# Mutating a minibinder against a Nudix hydrolase domain-containing protein

The target is a Nudix hydrolase domain-containing protein from Pseudomonadota.

Target sequence: MITSDIANDKRIIVDGDRFLQVGGLVYRINENNVEYLTITSRGTGRWIIPKGWPIPGMTLPQAALREAYEEAGIRGIVKKSSLGSYHYTKLDLPPGENGNFKVYVYAIYYSHQEKKWPERGQRIFEWVSPQVAAKRVAEPQLKDILLKYNPL

Starting minibinder: MKFDLSKLKPDDPDFDPEEEILELSQSDDPIVREIIREYYEDAGGDPEAAFDDLFKMIGADEERYERYKRR

Modelled complex:
């Protein structure tokens, strides 16, 4: 695991054939209930968590926090240890291109949402219970993370 | 209990990073205390190093971080 190391490249291969990405599981506490932020993907409108490529010059948890800002305007503090990972496969790629990804997930404790951010207006976002979040996302390993993590 | 990073004022000439990180480590919010403990441990117990790391991590705005470091 390279969670504390500064990333040197954007495109990192893990497990022999998967591109590494980072995801931010953004959470807040509402009257002793955990809520997770889910957002829609820009292409297909599927429910996901904020995610993206490693960022040169940043650690993986730092990059996950940056993606949560860029995609959903989120400010918060990120835990340095990963919650786990999930796989997904991107379809509709040109022949021969690798569409296999492994996303390392980092918990982000929500502070506030900025009024302006790069992708504002391009995605729907919703705060939902862990059960709703797990139901709406597609990836089995992500469902497991959403159901098992308890920051309380 | 509301956690709000916008209340940090590193541009204040009286700002003391060691006092700030200590205050966060003693927050009424147990989630904040747990996260700050992780930052302390990674910094080898050094409060200034823990705050530098925290501020770098929460700052998507590298300009604010660089202003803090110049003080």

Every structure and outcome here comes from computation, not from measurement.

## Ser6Tyr, Glu38Trp and Ala60Met

With binder mutations Ser6Tyr, Glu38Trp and Ala60Met, the predicted interaction suffers greatly against the starting design, which remains the current lead. Glu38, on helix 2, contacts target Lys79, Lys80 and Ser81, while loop residues Ser6 and Ala60 lie by target Ser111 and Tyr69, respectively. All three replacements are bulkier, but without a reliable modelled complex, crowding is only a guess.

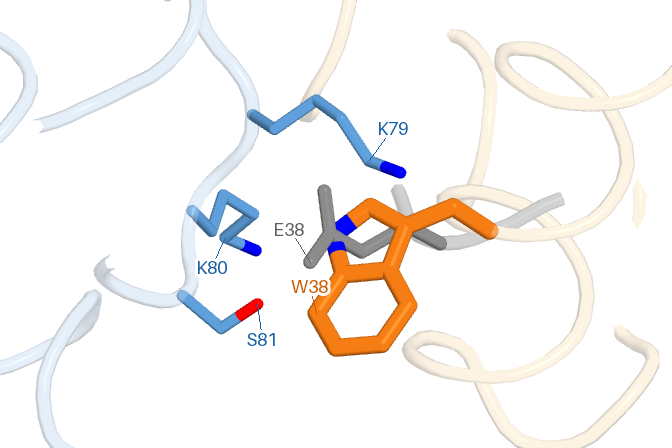
Glu38Trp beside target Lys79, Lys80 and Ser81, with the old side chain gray, the new one orange and target residues blue. Here and below, any dashes link polar atoms that lie close in one sampled model; the discussion ignores those that don't recur across predictions.

## Phe3Arg, Tyr39Arg and Met57Gln

Should Phe3Arg, Tyr39Arg and Met57Gln be made, predicted recognition deteriorates sharply. Phe3 rests against target Ile77, Tyr109 and Ser111, and both Tyr39 and Met57 touch target Lys80. The variant cannot be placed with confidence. Putting charged or polar groups at three packing positions may be too costly.

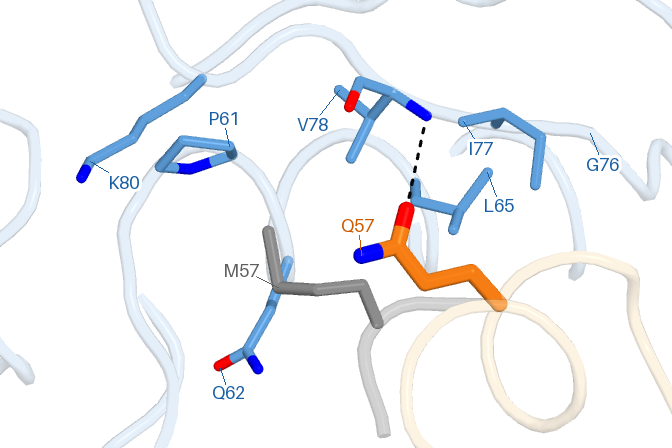
Met57Gln with target Pro61, Gln62, Leu65 and Lys80.

## Ile31Val, Ile35Thr and Asp42Ser

Together, Ile31Val, Ile35Thr and Asp42Ser are unfavorable for predicted binding. All three shorten helix 2 side chains. Position 31 loses target Tyr27 and Ile29, position 35 loses target Lys79 and Tyr109, and the salt bridge from position 42 to target Lys80 becomes a hydrogen bond. Thinner packing and the lost charge pair could both contribute.

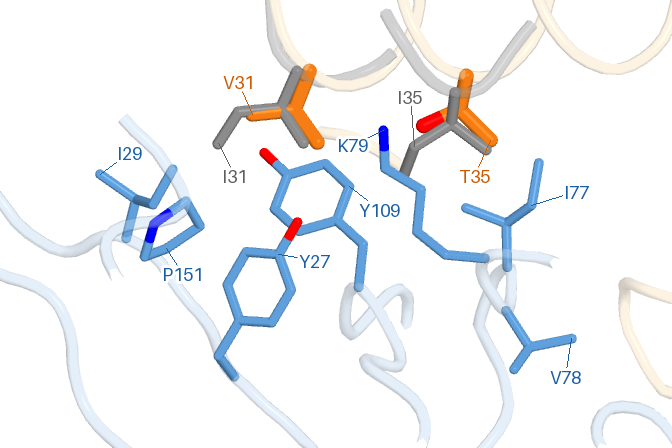
Ile31Val and Ile35Thr with target Tyr27, Ile29, Ile77, Lys79 and Tyr109.

## Ala60Pro

The modelled interaction with the Ala60Pro variant is essentially unaffected. Alanine in this binder loop touches target Tyr69, whereas proline makes no lasting contact, suggesting that the contact matters little. The mutation is not kept.

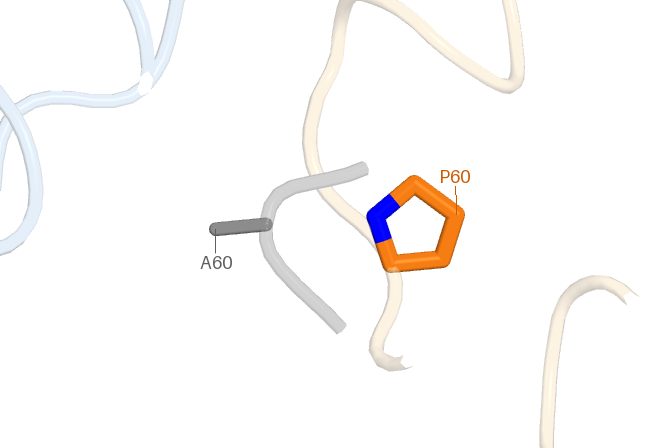
Ala60Pro, with the old binder laid onto the new pose and no target residue near enough to draw.

## Glu38Ala

With Glu38Ala, recognition is expected to continue unaltered. Alanine gives up the packing against target Lys79 and Lys80 and the hydrogen bonds to target Lys80 and Ser81. A well-connected residue can thus be dispensable, perhaps because water serves these polar groups equally well. The current lead keeps Glu38.

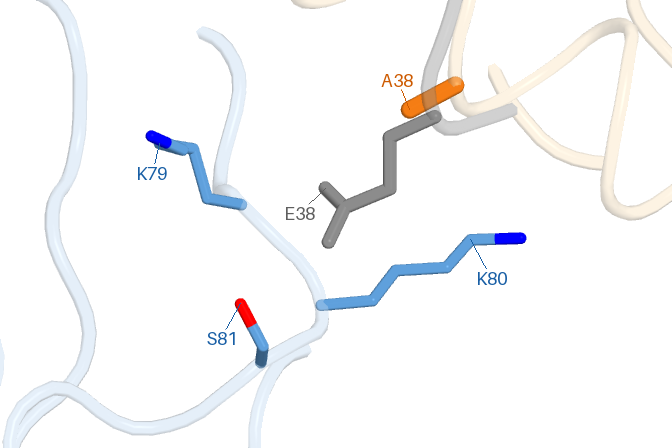
Glu38Ala beside target Lys79, Lys80 and Ser81.

## Ile31Leu, Glu38Gln and Asp53His

Ile31Leu, Glu38Gln and Asp53His are strongly unfavorable for predicted binding, leaving no dependable complex. Leucine reshapes the side chain facing target Tyr27, Ile29 and Tyr109. The other mutations remove two acids near target Lys80, including the salt bridge from Asp53 on helix 3. Since Glu38Ala is tolerated, losing that one charge seems an insufficient explanation.

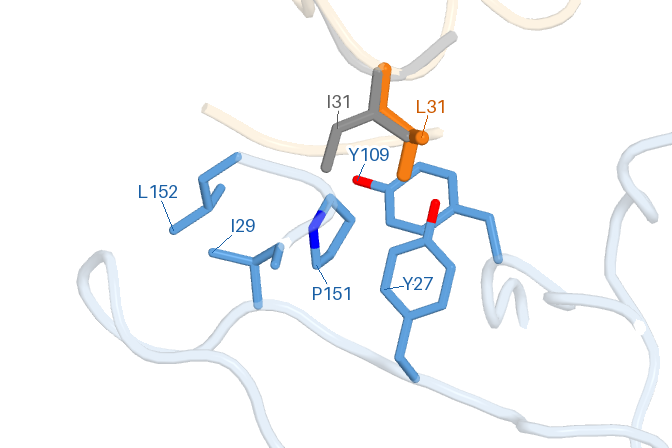
Ile31Leu, laid onto the earlier design's pose, with target Tyr27, Ile29 and Tyr109.

## Asp29Tyr

The predicted interaction with the Asp29Tyr variant suffers severely, and no trustworthy binding pose emerges. Asp29, in the loop before helix 2, touches and hydrogen-bonds to target Tyr109. This mutation stands alone, so the position clearly matters to the prediction. A large ring probably cannot reproduce the short carboxylate's geometry.

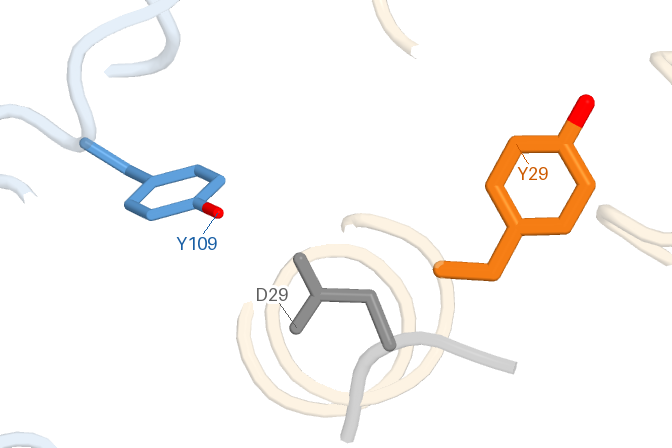
Asp29Tyr beside target Tyr109.

## Tyr39Arg and Asp53Arg

Should Tyr39Arg and Asp53Arg be made, modelled recognition deteriorates drastically. Tyr39 hydrogen-bonds to the backbone of target Val78, and both original residues contact target Lys80. Two arginines beside that lysine plausibly cause repulsion, though there is no confident structure to confirm it.

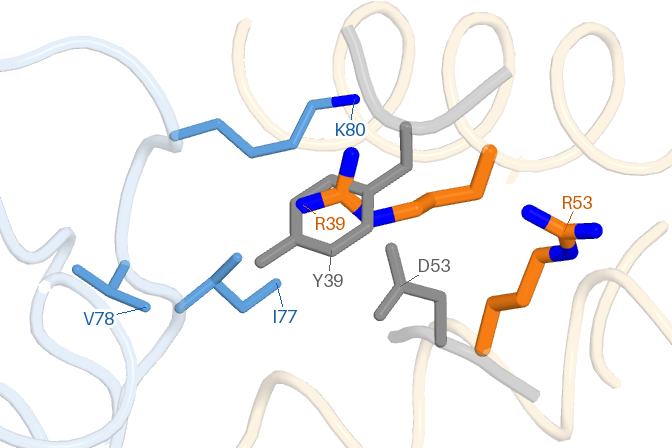
Tyr39Arg and Asp53Arg with target Ile77, Val78 and Lys80.

## Leu5Val and Ile58Met

Leu5Val with Ile58Met is favorable for predicted binding, and this design becomes the current lead. Val5, in the N-terminal loop, loses leucine's contacts with target Gly76, Ile77 and Ser111, while binder Met1 settles against target Gly76, Ile77 and Tyr109. On helix 3, Met58 only grazes the Ile77 region of the target, where isoleucine packed. The rearranged N-terminus may help, but the contacts do not clearly explain the gain.

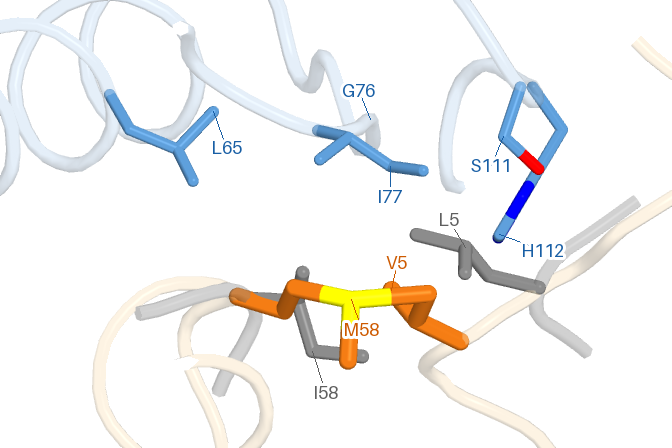
Leu5Val and Ile58Met with target Leu65, Gly76, Ile77 and Ser111.

## Ser6Phe and Tyr39Lys

The computed interaction with the Ser6Phe, Tyr39Lys variant suffers. Phe6 spreads over target Arg75 to Ile77, Ser111 and His112, but binder Met1 and Phe3 lose hydrogen bonds. Lys39 abandons target Val78 and Lys80. The new packing apparently cannot offset these losses.

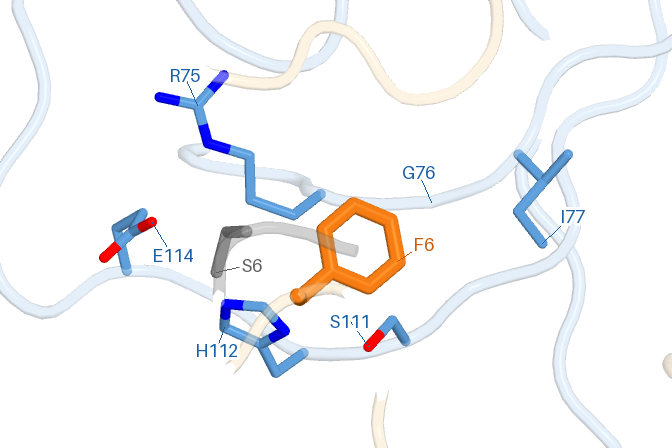
Ser6Phe with target Arg75, Gly76, Ile77, Ser111 and His112.

## Phe3Met, Asp53Glu and Met58Tyr

With Phe3Met, Asp53Glu and Met58Tyr, recognition is expected to deteriorate. Met3 retains contact with target Ile77 and Ser111, Glu53 preserves the salt bridge to target Lys80, and Tyr58 leans on target Arg75 and Gly76. Binder Glu38 loses its packing against target Lys79, but little in these contacts accounts for the decline.

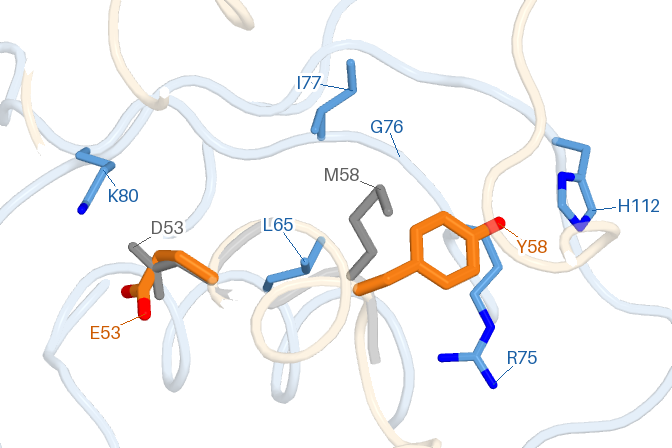
Met58Tyr and Asp53Glu with target Arg75, Gly76 and Lys80.

## Asp4Thr, Tyr39Phe and Asp53Phe

Asp4Thr, Tyr39Phe and Asp53Phe are neutral for predicted binding and are not carried forward. Thr4 meets target His112, Phe39 trades the hydrogen bond to target Val78 for packing on target Ile77, and Phe53 lies against target Lys80. Neither the hydroxyl at 39 nor the salt bridge from 53 looks essential here, although the new packing may be compensating.

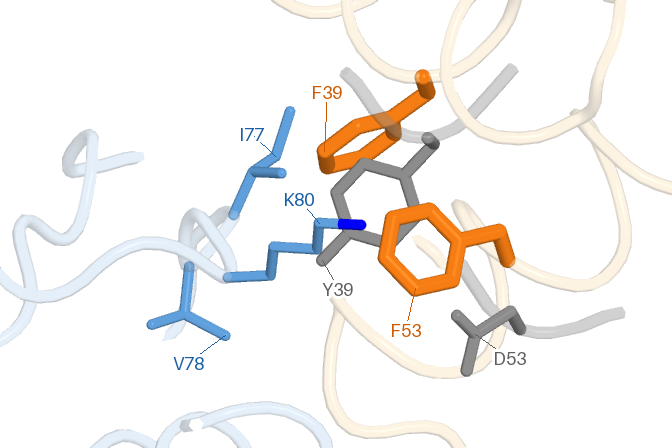
Tyr39Phe and Asp53Phe with target Ile77, Val78 and Lys80.

## Lys56Met, Met58Ile and Tyr68Trp

The modelled interaction suffers with Lys56Met, Met58Ile and Tyr68Trp. Positions 56 and 58 keep their faint contacts, near target Gln62 and Ile77 respectively, and position 68 on helix 4 stays off the target. Binder Met1 loses its packing while Val5 gains target Ser111. The result fits a preference for Met58 but does not isolate it.

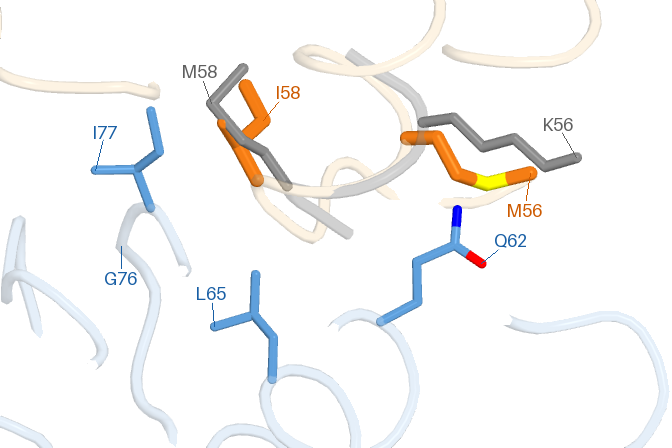
Met58Ile and Lys56Met with target Gln62, Leu65, Gly76 and Ile77.

## Phe3Val, Glu34Ala and Ile35Leu

Should Phe3Val, Glu34Ala and Ile35Leu be made, predicted recognition continues much as before, so the current lead stands. Val3 only brushes target Ser111, and Ala34 drops a marginal contact with target Lys79. Leu35 keeps target Ile77, Lys79 and Tyr109, suggesting that a hydrophobic side chain of isoleucine's size suits this spot.

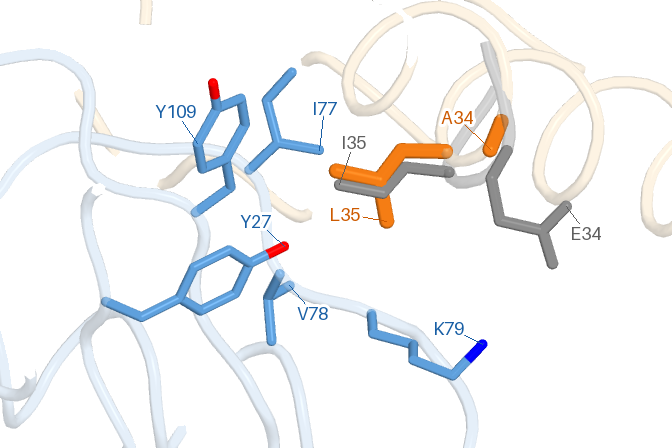
Ile35Leu and Glu34Ala with target Ile77, Lys79 and Tyr109.

## Met57Gly

Met57Gly is favorable for predicted binding and gives a new current lead. Methionine on helix 3 packs against target Pro61, Gln62 and Lys80, whereas glycine merely skims target Gln62, Leu65 and Arg66. Meanwhile binder Phe3 regains target Tyr109 and Ser111, Val5 reaches target Arg75, and Met1 loses its packing. Removing the side chain may let the binder seat itself better.

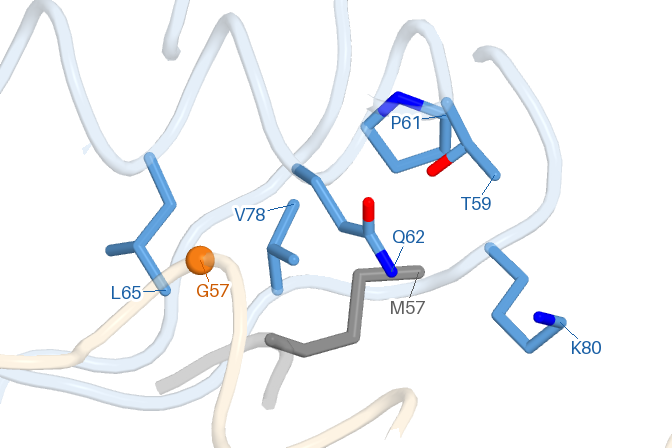
Met57Gly with target Pro61, Gln62, Leu65 and Lys80.

## Leu8Ile, Phe55Tyr and Ala60Pro

The predicted interaction benefits from Leu8Ile, Phe55Tyr and Ala60Pro, and all three join the current lead. Positions 8 and 55 make no sustained target contact before or after, and Pro60, much like alanine, only grazes target Tyr69 and Arg75, now also Arg66. The contacts leave the gain unexplained. Proline might stiffen its loop, but it was neutral alone in the starting design.

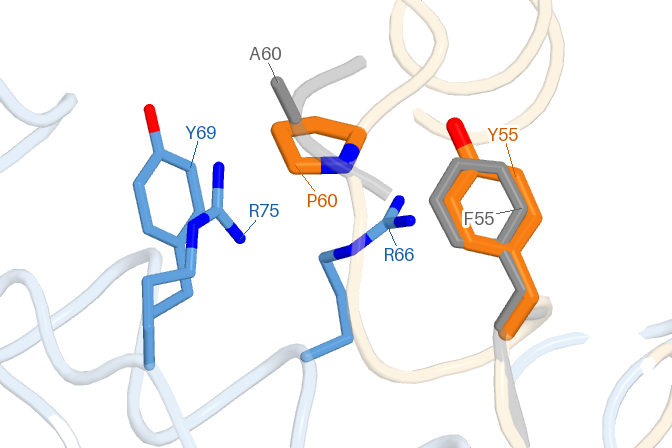
Ala60Pro and Phe55Tyr with target Arg66, Tyr69 and Arg75.

## Gly45Asn

With Gly45Asn, recognition is expected to continue unaltered, and Gly45 stays. Neither residue engages the target from this binder loop. Asparagine tolerates many of the backbone angles that glycine adopts, which may explain the easy exchange.

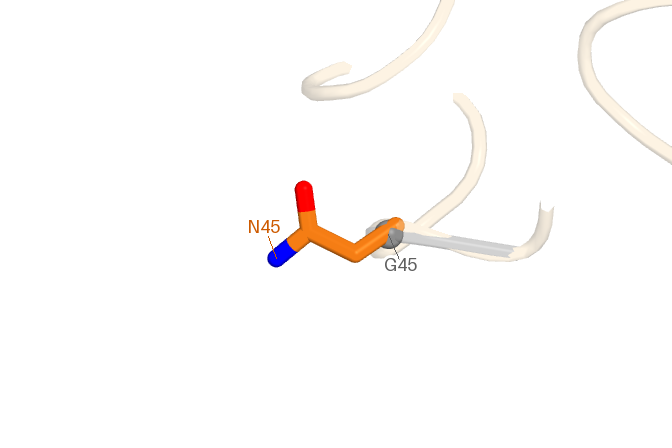
Gly45Asn, with no target residue near enough to draw.

## Ile21Met, Tyr40Phe and Arg64Glu

Ile21Met, Tyr40Phe and Arg64Glu are neutral for predicted binding and are not kept. These positions, on helices 1, 2 and 4, have no persistent target contact in either form. Binder Glu38 gains a salt bridge to target Lys79, with no evident benefit.

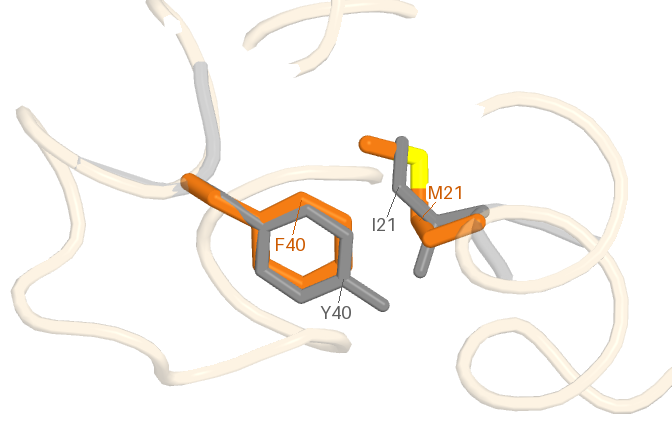
Ile21Met and Tyr40Phe, with no target residue near enough to draw.

## Met58Arg

The modelled interaction with the Met58Arg variant suffers, so Met58 stays. Both residues hydrogen-bond through their backbone to target Arg75. Binder Gly57 and Glu62 gain polar contacts with target Arg66, but Val5 loses its packing against target Gly76 and Ser111. A long, charged side chain may unsettle this partly hydrophobic patch.

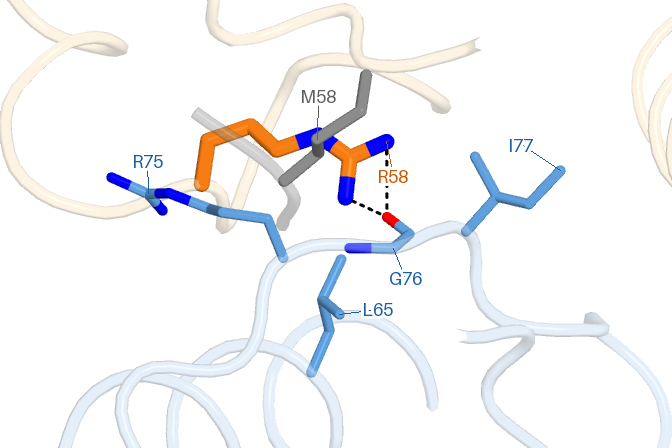
Met58Arg with target Leu65, Arg75, Gly76 and Ile77.

## The final design

The best design carries Leu5Val, Leu8Ile, Phe55Tyr, Met57Gly, Ile58Met and Ala60Pro. It is predicted to bind far better than the start, with a confidently modelled interface.

Final sequence: MKFDVSKIKPDDPDFDPEEEILELSQSDDPIVREIIREYYEDAGGDPEAAFDDLYKGMGPDEERYERYKRR

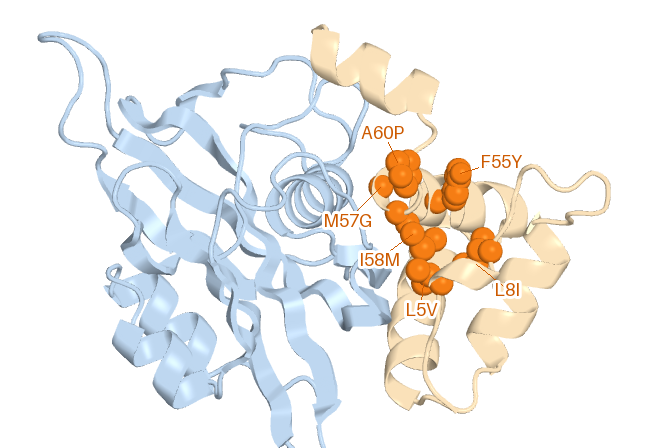
The final complex, with the target pale blue, the binder pale orange and side chains that differ from the start as orange spheres.

## What this target wants

The predictions favor hydrophobic cover over the target strands bearing Ile77 and Tyr109. Binder Phe3, Ile31, Val32, Ile35 and Leu54 supply it, with Val5 against target Arg75, Gly76 and Ser111. Position 35 accepts leucine, but a design shortening 31, 35 and 42 together fares worse. Beside target Tyr109, the small, hydrogen-bonding Asp29 is strongly preferred to tyrosine.

Around target Lys80, the predictions favor an aromatic residue at binder position 39 and no added positive charge: every design with arginine or lysine at 39 fares worse, though always alongside other mutations. Binder Asp42 and Asp53 pair with that lysine, yet 53 can be phenylalanine in one combination, and Glu38 can shrink to alanine.

On binder helix 3, the predictions favor glycine over methionine at 57 and methionine over arginine at 58. Extra contacts alone are a poor guide, since the single mutation with a clear predicted benefit removes a side chain.